Student: The target is MraZ, a transcriptional regulator from Eubacteriales, with this sequence: MLTGEYSHSIDAKGRLIIPSKIRDELGEQFAVTKGLDGCLLLYPEDSWEAFTMKLQSLPSSNSKSRKLQRFFLGGALVTEFDKQGRILLPANLLEFAGMQKEADAVVVGVGNHAEIWSSSKWEENNSFDDIEDVAEEMGNMGLDF

The starting design is a 63-residue minibinder: SPSPEERARRRAGFFRELREVVEFIRELKDSMRAAGFSEEETQDFASQLFRAMLRALQRKYFS

Folding the sequences together gives this model.
């Protein structure tokens, strides 16, 4: 189970140290993909397989399903740590996530996967003003997730 | 900072898209049940995906 919040800078080559607690849970090979909310997702191999099985169960006739499948599967790579526990983040993933070389990133364990955020997006993601209004409107719509 | 009228339009757009997301999640749950996923697996995945889509909408309309 991946837990914890950690901060580290991306080096000049686009490498990021992943904390040992997160590395131990990710294993030797793991998937990196894009998150809908502008982060990167890190999945242990078994969790990645479970996630993709659920994605592939979506109705292919629905355009939102196809967009989600392309987004997550088309942007994914399987990789491993270097000897120093770092991952190399390719330029396209850095650009997607709004991360810059030599800037800070936040690594967060969230159960069956981890997330990588730019520090600015992490602060932004945790400070939405209208949460009570959203919860009330969801109740008015009859949502029961 | 946006005017009261602009804020109202952004809220309307946000909730319009939120309804579309809810409808999609309901279809997704039906598809997962038809594919043989348990109710627990279905609910867990639907909740995770909904949360991510909700955060993306909030950033689109309120960042």

Where do they meet?

Tutor: The binder lays two helices against a largely hydrophobic surface. Its first helix reaches the target's Leu58, Pro59 and Leu68, as well as a stretch from Val134 to Phe145. Its second also meets the target's Leu36, Asp37 and Phe51, and the connecting loop rests on the target's Lys54. Every structure and change in binding here is computed, not measured.

Student: In the first trial, how does phenylalanine in place of Gln58 rank against the starting design?

Tutor: About level in predicted binding. Gln58, on the second helix, packs against the target's Phe128, whereas the ring lies against Asp130, Ile131 and Val134. The binder's Leu54 also reaches the target's Ile131. The new packing brings no clear advantage, so the starting design remains the current lead.

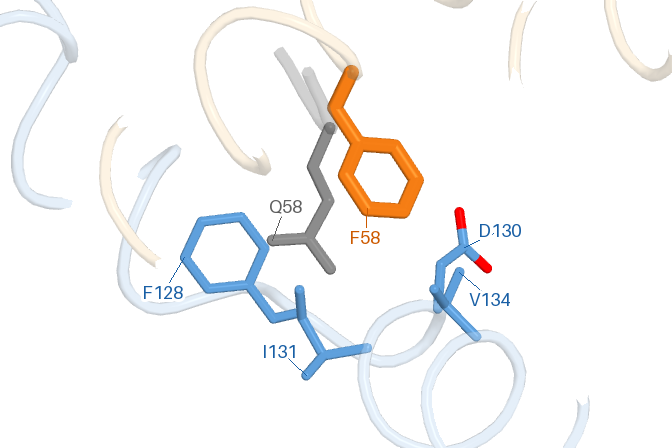
Phenylalanine in place of Gln58 near the target's Phe128, Asp130, Ile131 and Val134, with the old side chain gray, the new one orange and target residues blue. These views use one predicted model apiece and draw its polar contacts as dashes; the description keeps to bonds found in a majority of the models.

Student: Is asparagine in place of Ser31 good or bad for binding?

Tutor: Very good, by prediction. Ser31, on the first helix, packs against the target's Pro59. Asparagine instead rests on the target's Ser57 and hydrogen-bonds to its backbone, which the longer amide side chain may be better placed to reach. The binder's Phe24 adds packing on the target's Leu58 and Pro59, and its Glu20 forms a salt bridge with Lys64, though its Glu27 loses a hydrogen bond to Asn62. This becomes the current lead.

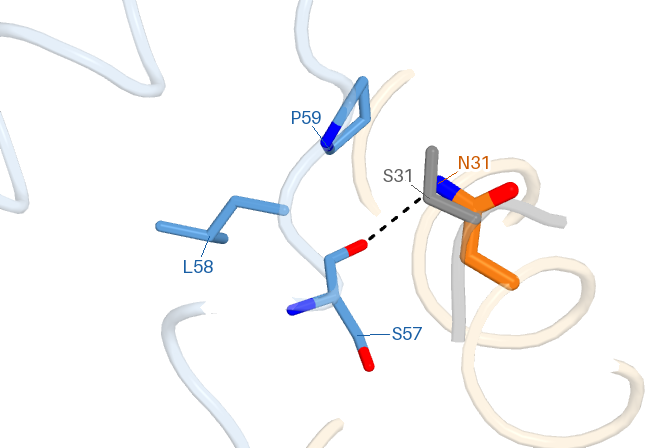
Asparagine in place of Ser31, with the target's Ser57, Leu58 and Pro59.

Student: With phenylalanine in place of Leu54, would the complex be more or less stable?

Tutor: Far less stable, the prediction says. The binder's Leu54, on the second helix, packs against the target's Val134. The variant has no reliable placement on the target, so its contacts are unknown. Both side chains are hydrophobic, which suggests the ring is too bulky or the wrong shape.

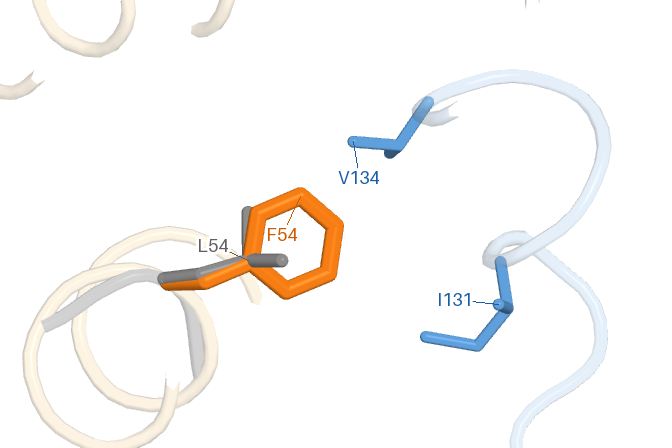
Phenylalanine in place of Leu54, overlaid on the earlier design's pose, with the target's Ile131 and Val134.

Student: Suppose the binder has arginine in place of Met53. Gain, loss or no real change?

Tutor: A large predicted loss. The binder's Met53, also on the second helix, lies against the target's Leu68, and with arginine no trustworthy complex emerges. A charged group is probably costly to bury against a leucine.

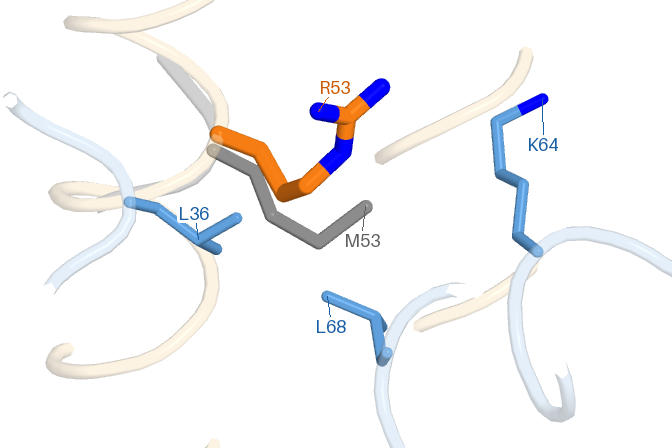
Arginine in place of Met53, overlaid on the earlier design's pose, with the target's Leu36, Lys64 and Leu68.

Student: Does asparagine in place of Phe37, together with methionine in place of Gln58, improve or worsen binding?

Tutor: The pair is predicted to worsen it. Phe37, in the binder's loop, packs on the target's Lys54, while asparagine finds no lasting contact. Gln58 only grazes the target in the current lead, and methionine packs on Phe128. Along the first helix some contacts appear, but Phe24 leaves the target's Leu58 and Pro59. Losing the loop's ring is a plausible cause, although the mutations cannot be separated.

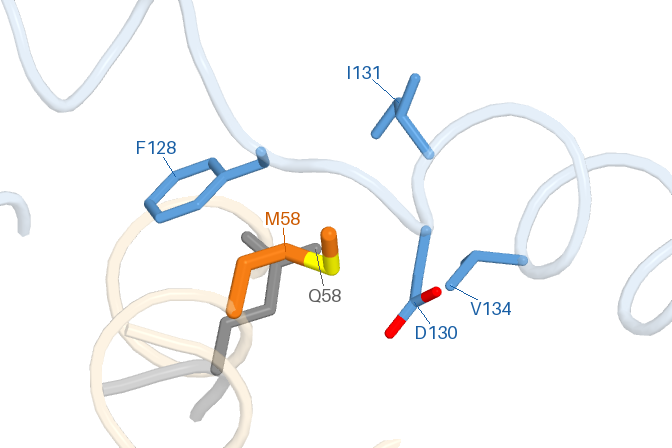
Methionine in place of Gln58, with the target's Phe128, Asp130, Ile131 and Val134.

Student: What does lysine in place of Gln58 do to the strength of the complex?

Tutor: It weakens it greatly in the prediction. Glutamine brushes the target's Asp130, Ile131 and Val134, and the lysine variant cannot be placed with confidence. One might expect lysine to pair with the aspartate, but perhaps its charge sits badly beside the hydrophobic residues. The contacts leave this unexplained.

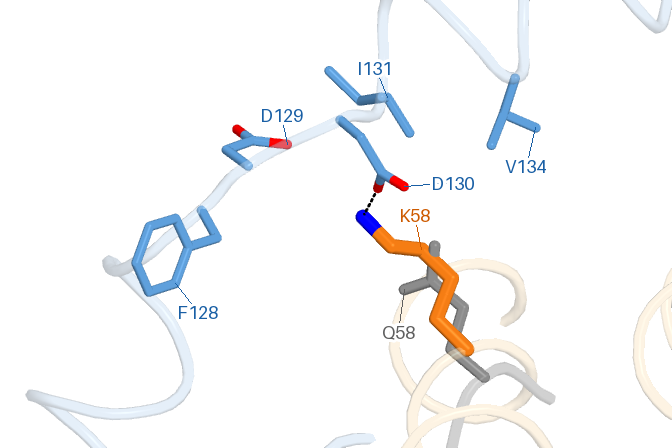
Lysine in place of Gln58, with the target's Phe128, Asp129, Asp130, Ile131 and Val134.

Student: Where does tyrosine in place of Phe37 rank against the current lead?

Tutor: Above it in predicted binding. Both rings pack on the target's Lys54, whose long carbon chain suits an aromatic face. The added hydroxyl may be comfortable in a partly exposed loop, but no new contact accounts for the gain. Tyr37 joins Asn31 in the current lead.

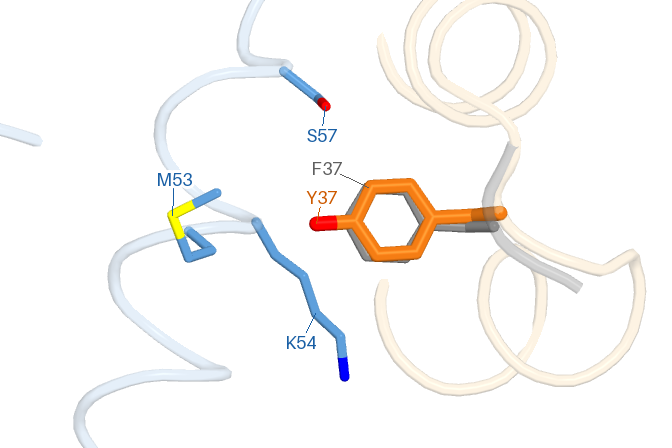
Tyrosine in place of Phe37, with the target's Met53, Lys54 and Ser57.

Student: Good or bad for binding: tyrosine in place of Phe24, plus phenylalanine in place of Gln48?

Tutor: Neither, as predicted. Phe24, on the first helix, nestles among the target's Leu58, Pro59, Asn62, Lys64, Ser65 and Leu68. Tyrosine keeps most of that and hydrogen-bonds to Ser65, but leaves Leu58. On the second helix, Gln48 hydrogen-bonds to the target's Tyr43, whereas phenylalanine packs on Phe51 and His113. The binder's Glu20 salt bridge and Asn31 hydrogen bond both disappear. Gains and losses may cancel, and neither mutation is kept.

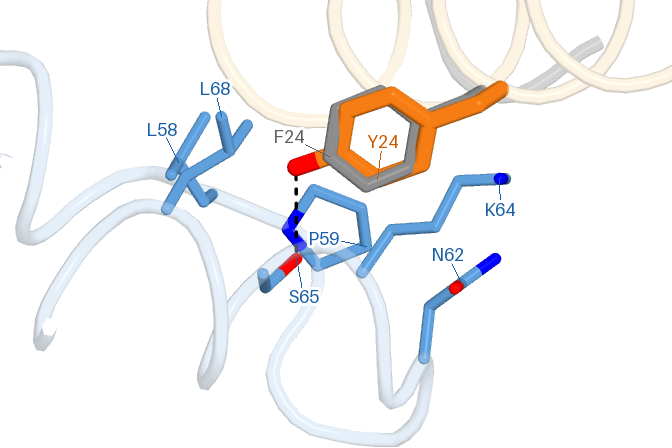
Tyrosine in place of Phe24, with the target's Leu58, Pro59, Asn62, Lys64, Ser65 and Leu68.

Student: Would alanine in place of Arg16 and glycine in place of Ala52 make the complex more or less stable?

Tutor: More stable, by prediction. Position 16, on the first helix, has no steady contact with the target either way. Ala52, on the second, packs on the target's Leu36, while glycine just skims Leu36 and Asp37. Removing a methyl group could let the helix settle more comfortably, but glycine usually destabilizes helices, and the contacts don't explain the gain. Both mutations enter the current lead, with neither credited alone.

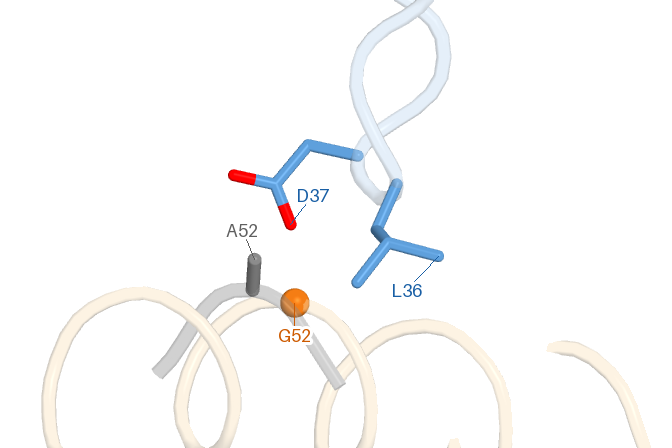
Glycine in place of Ala52, with the target's Leu36 and Asp37.

Student: Say the binder has leucine in place of Ile25. Is that a gain or a loss?

Tutor: No real change is predicted. Either side chain packs from the first helix onto the target's Phe145, as suits two similar hydrophobic residues. The binder's Arg26 gains a salt bridge to the target's Asp144, and Arg26 and Lys29 reach Phe145, while the binder's Phe14 and Met53 lose their packing. Ile25 stays.

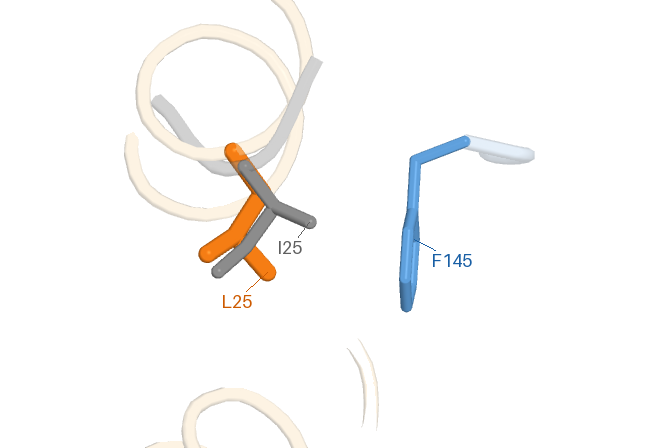
Leucine in place of Ile25, with the target's Phe145.

Student: Can you tell me whether aspartate in place of Leu28, with tyrosine in place of Gln58, improves or worsens binding?

Tutor: It worsens predicted binding sharply. Leu28, on the first helix, packs on the target's Ser57 and Leu58, and Gln58 only grazes Val134. The variant yields no dependable arrangement. I suspect the charge at position 28, since position 58 tolerates a ring in the first trial, but tyrosine may contribute.

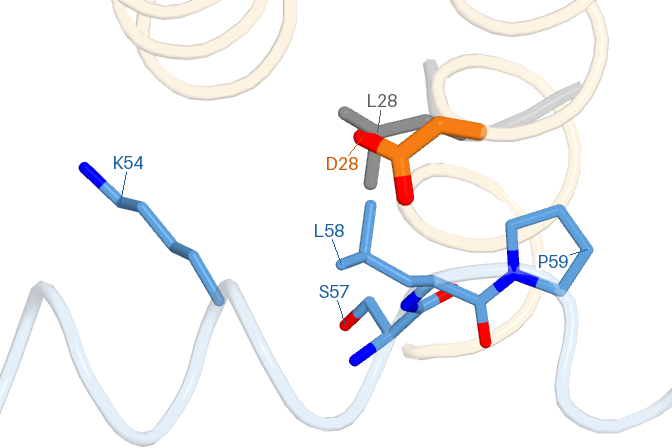
Aspartate in place of Leu28, with the target's Lys54, Ser57, Leu58 and Pro59.

Student: In the current lead, what does arginine in place of Met53 do to the complex?

Tutor: It is predicted to weaken it severely again. The binder's methionine still lies on the target's Leu68, and arginine again leaves the placement uncertain. The same result in two backgrounds supports the idea that this spot prefers a nonpolar side chain.

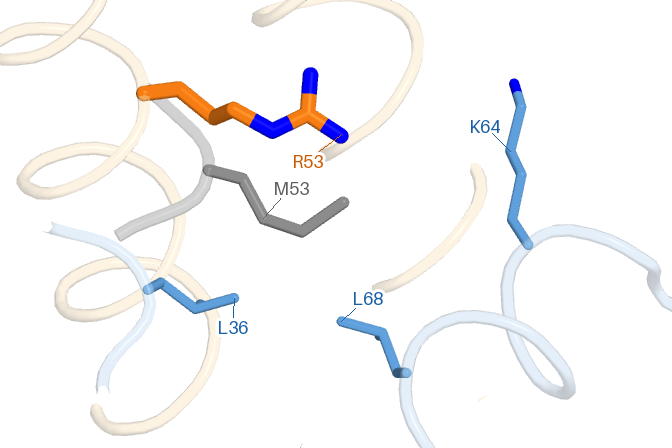
Arginine in place of Met53, with the target's Leu36, Lys64 and Leu68.

Student: How does glutamine in place of Phe24, with glycine in place of Leu28, rank?

Tutor: Far below the current lead in predicted binding. These residues sit a helical turn apart and share the target's Leu58, with Phe24 spreading across to Leu68. Without them no convincing complex is found. Stripping away so much hydrophobic surface is the likely cause, though each mutation's share is unknown.

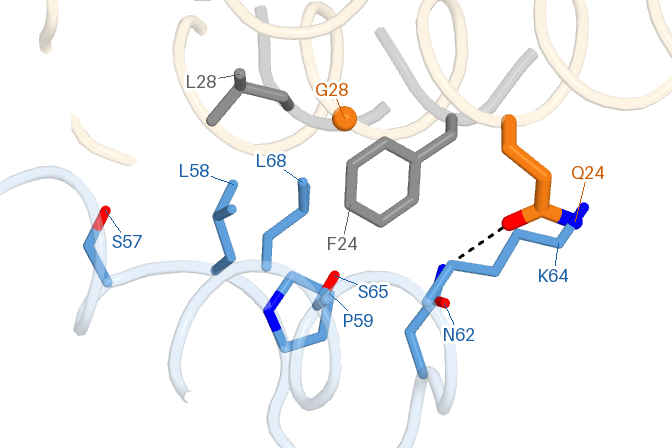
Glutamine in place of Phe24 and glycine in place of Leu28, with the target's Ser57, Leu58, Pro59, Asn62, Lys64, Ser65 and Leu68.

Student: Is leucine in place of Asn31 good or bad?

Tutor: Very bad for predicted binding. Asn31 hydrogen-bonds to the backbone of the target's Ser57, and the leucine variant has no reliable pose. Leucine is similar in size but its side chain cannot make that bond, so this position probably needs polarity as well as reach.

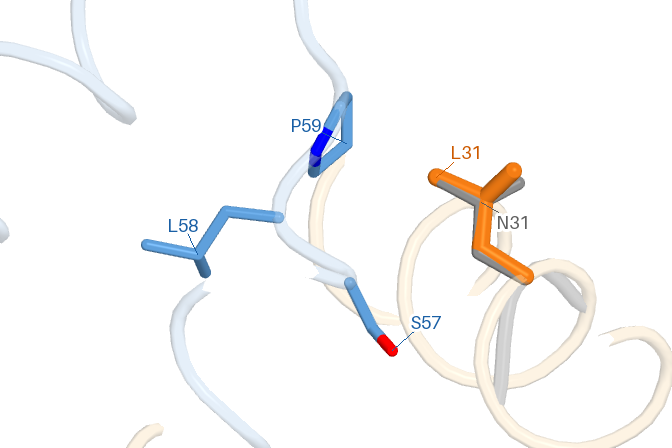
Leucine in place of Asn31, overlaid on the earlier design's pose, with the target's Ser57, Leu58 and Pro59.

Student: With aspartate in place of Tyr37 and leucine in place of Phe50, is the complex more or less stable?

Tutor: Much less stable, as modelled. Tyr37 packs on the target's Lys54, but aspartate merely brushes Ser57 and forms no salt bridge with the lysine. Phe50, on the second helix, packs on the target's Met138 and Phe145, and leucine keeps only Phe145. The binder's Arg19 picks up the target's Met141, evidently without compensating. Either lost ring, or both, could be responsible.

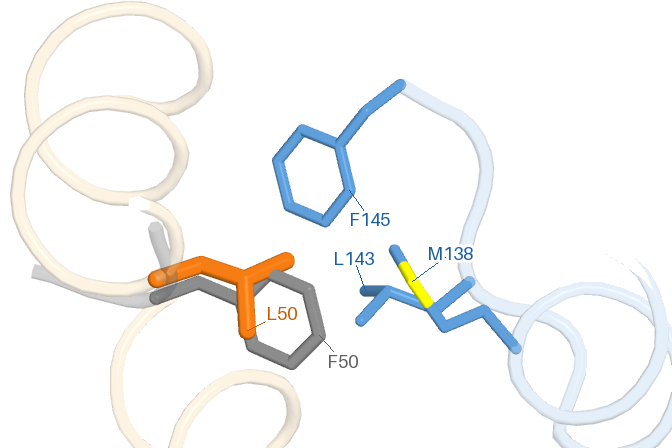
Leucine in place of Phe50, with the target's Met138, Leu143 and Phe145.

Student: Take serine in place of Asn31 and threonine in place of Met32. Gain or loss?

Tutor: A predicted loss. Serine gives up the hydrogen bond to the target's Ser57 and scarcely reaches Leu58 and Pro59. The binder's Met32 packs on the target's Lys54, whereas threonine only skims Ser57 and Leu58. Despite new contacts elsewhere, the binder loses its Glu20 salt bridge and Phe24's packing on Leu58 and Pro59. That undoes the contacts that arrive with Asn31, though threonine may share the blame.

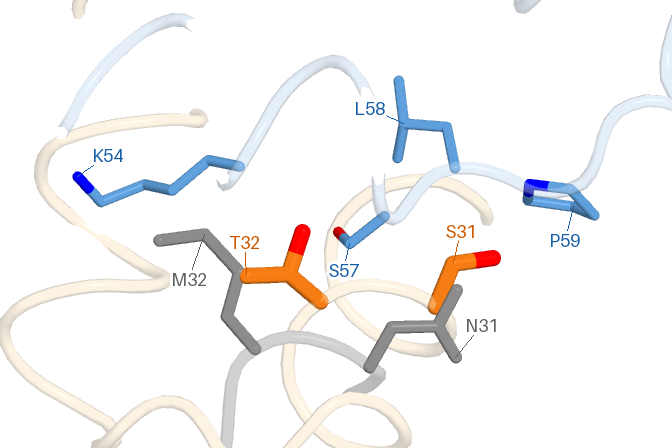
Serine in place of Asn31 and threonine in place of Met32, with the target's Lys54, Ser57, Leu58 and Pro59.

Student: Which design is best overall?

Tutor: The one carrying Ala16, Asn31, Tyr37 and Gly52. Its predicted binding is far better than the starting design's, and its interface is modelled with confidence. Its sequence is: SPSPEERARRRAGFFAELREVVEFIRELKDNMRAAGYSEEETQDFASQLFRGMLRALQRKYFS

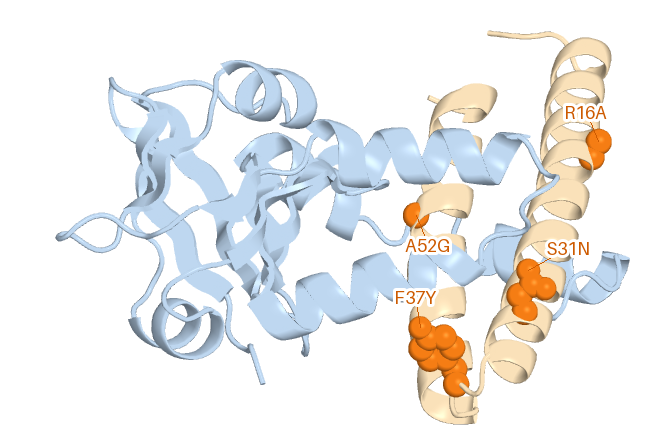
The whole final complex, with the target pale blue, the binder pale orange and side chains that differ from the start as orange spheres.

Student: So what does this target want from a binder?

Tutor: The predictions favor a hydrophobic face with well-placed polar groups. On the binder, that means asparagine at 31 for the target's Ser57 backbone, tyrosine at 37 against Lys54, methionine at 53 on Leu68 and leucine at 54 on Val134. Paired mutations suggest, less firmly, keeping a ring at 24 and leucine at 28 around the target's Leu58, methionine at 32 on Lys54, and phenylalanine at 50 on Met138 and Phe145. Alanine at 16 and glycine at 52 are favored as a pair, and position 25 accepts isoleucine or leucine.

The predictions argue against arginine at 53, lysine at 58, phenylalanine at 54 and leucine at 31. Small or polar replacements at 24, 28 and 37 also look risky, though they appear only alongside other mutations.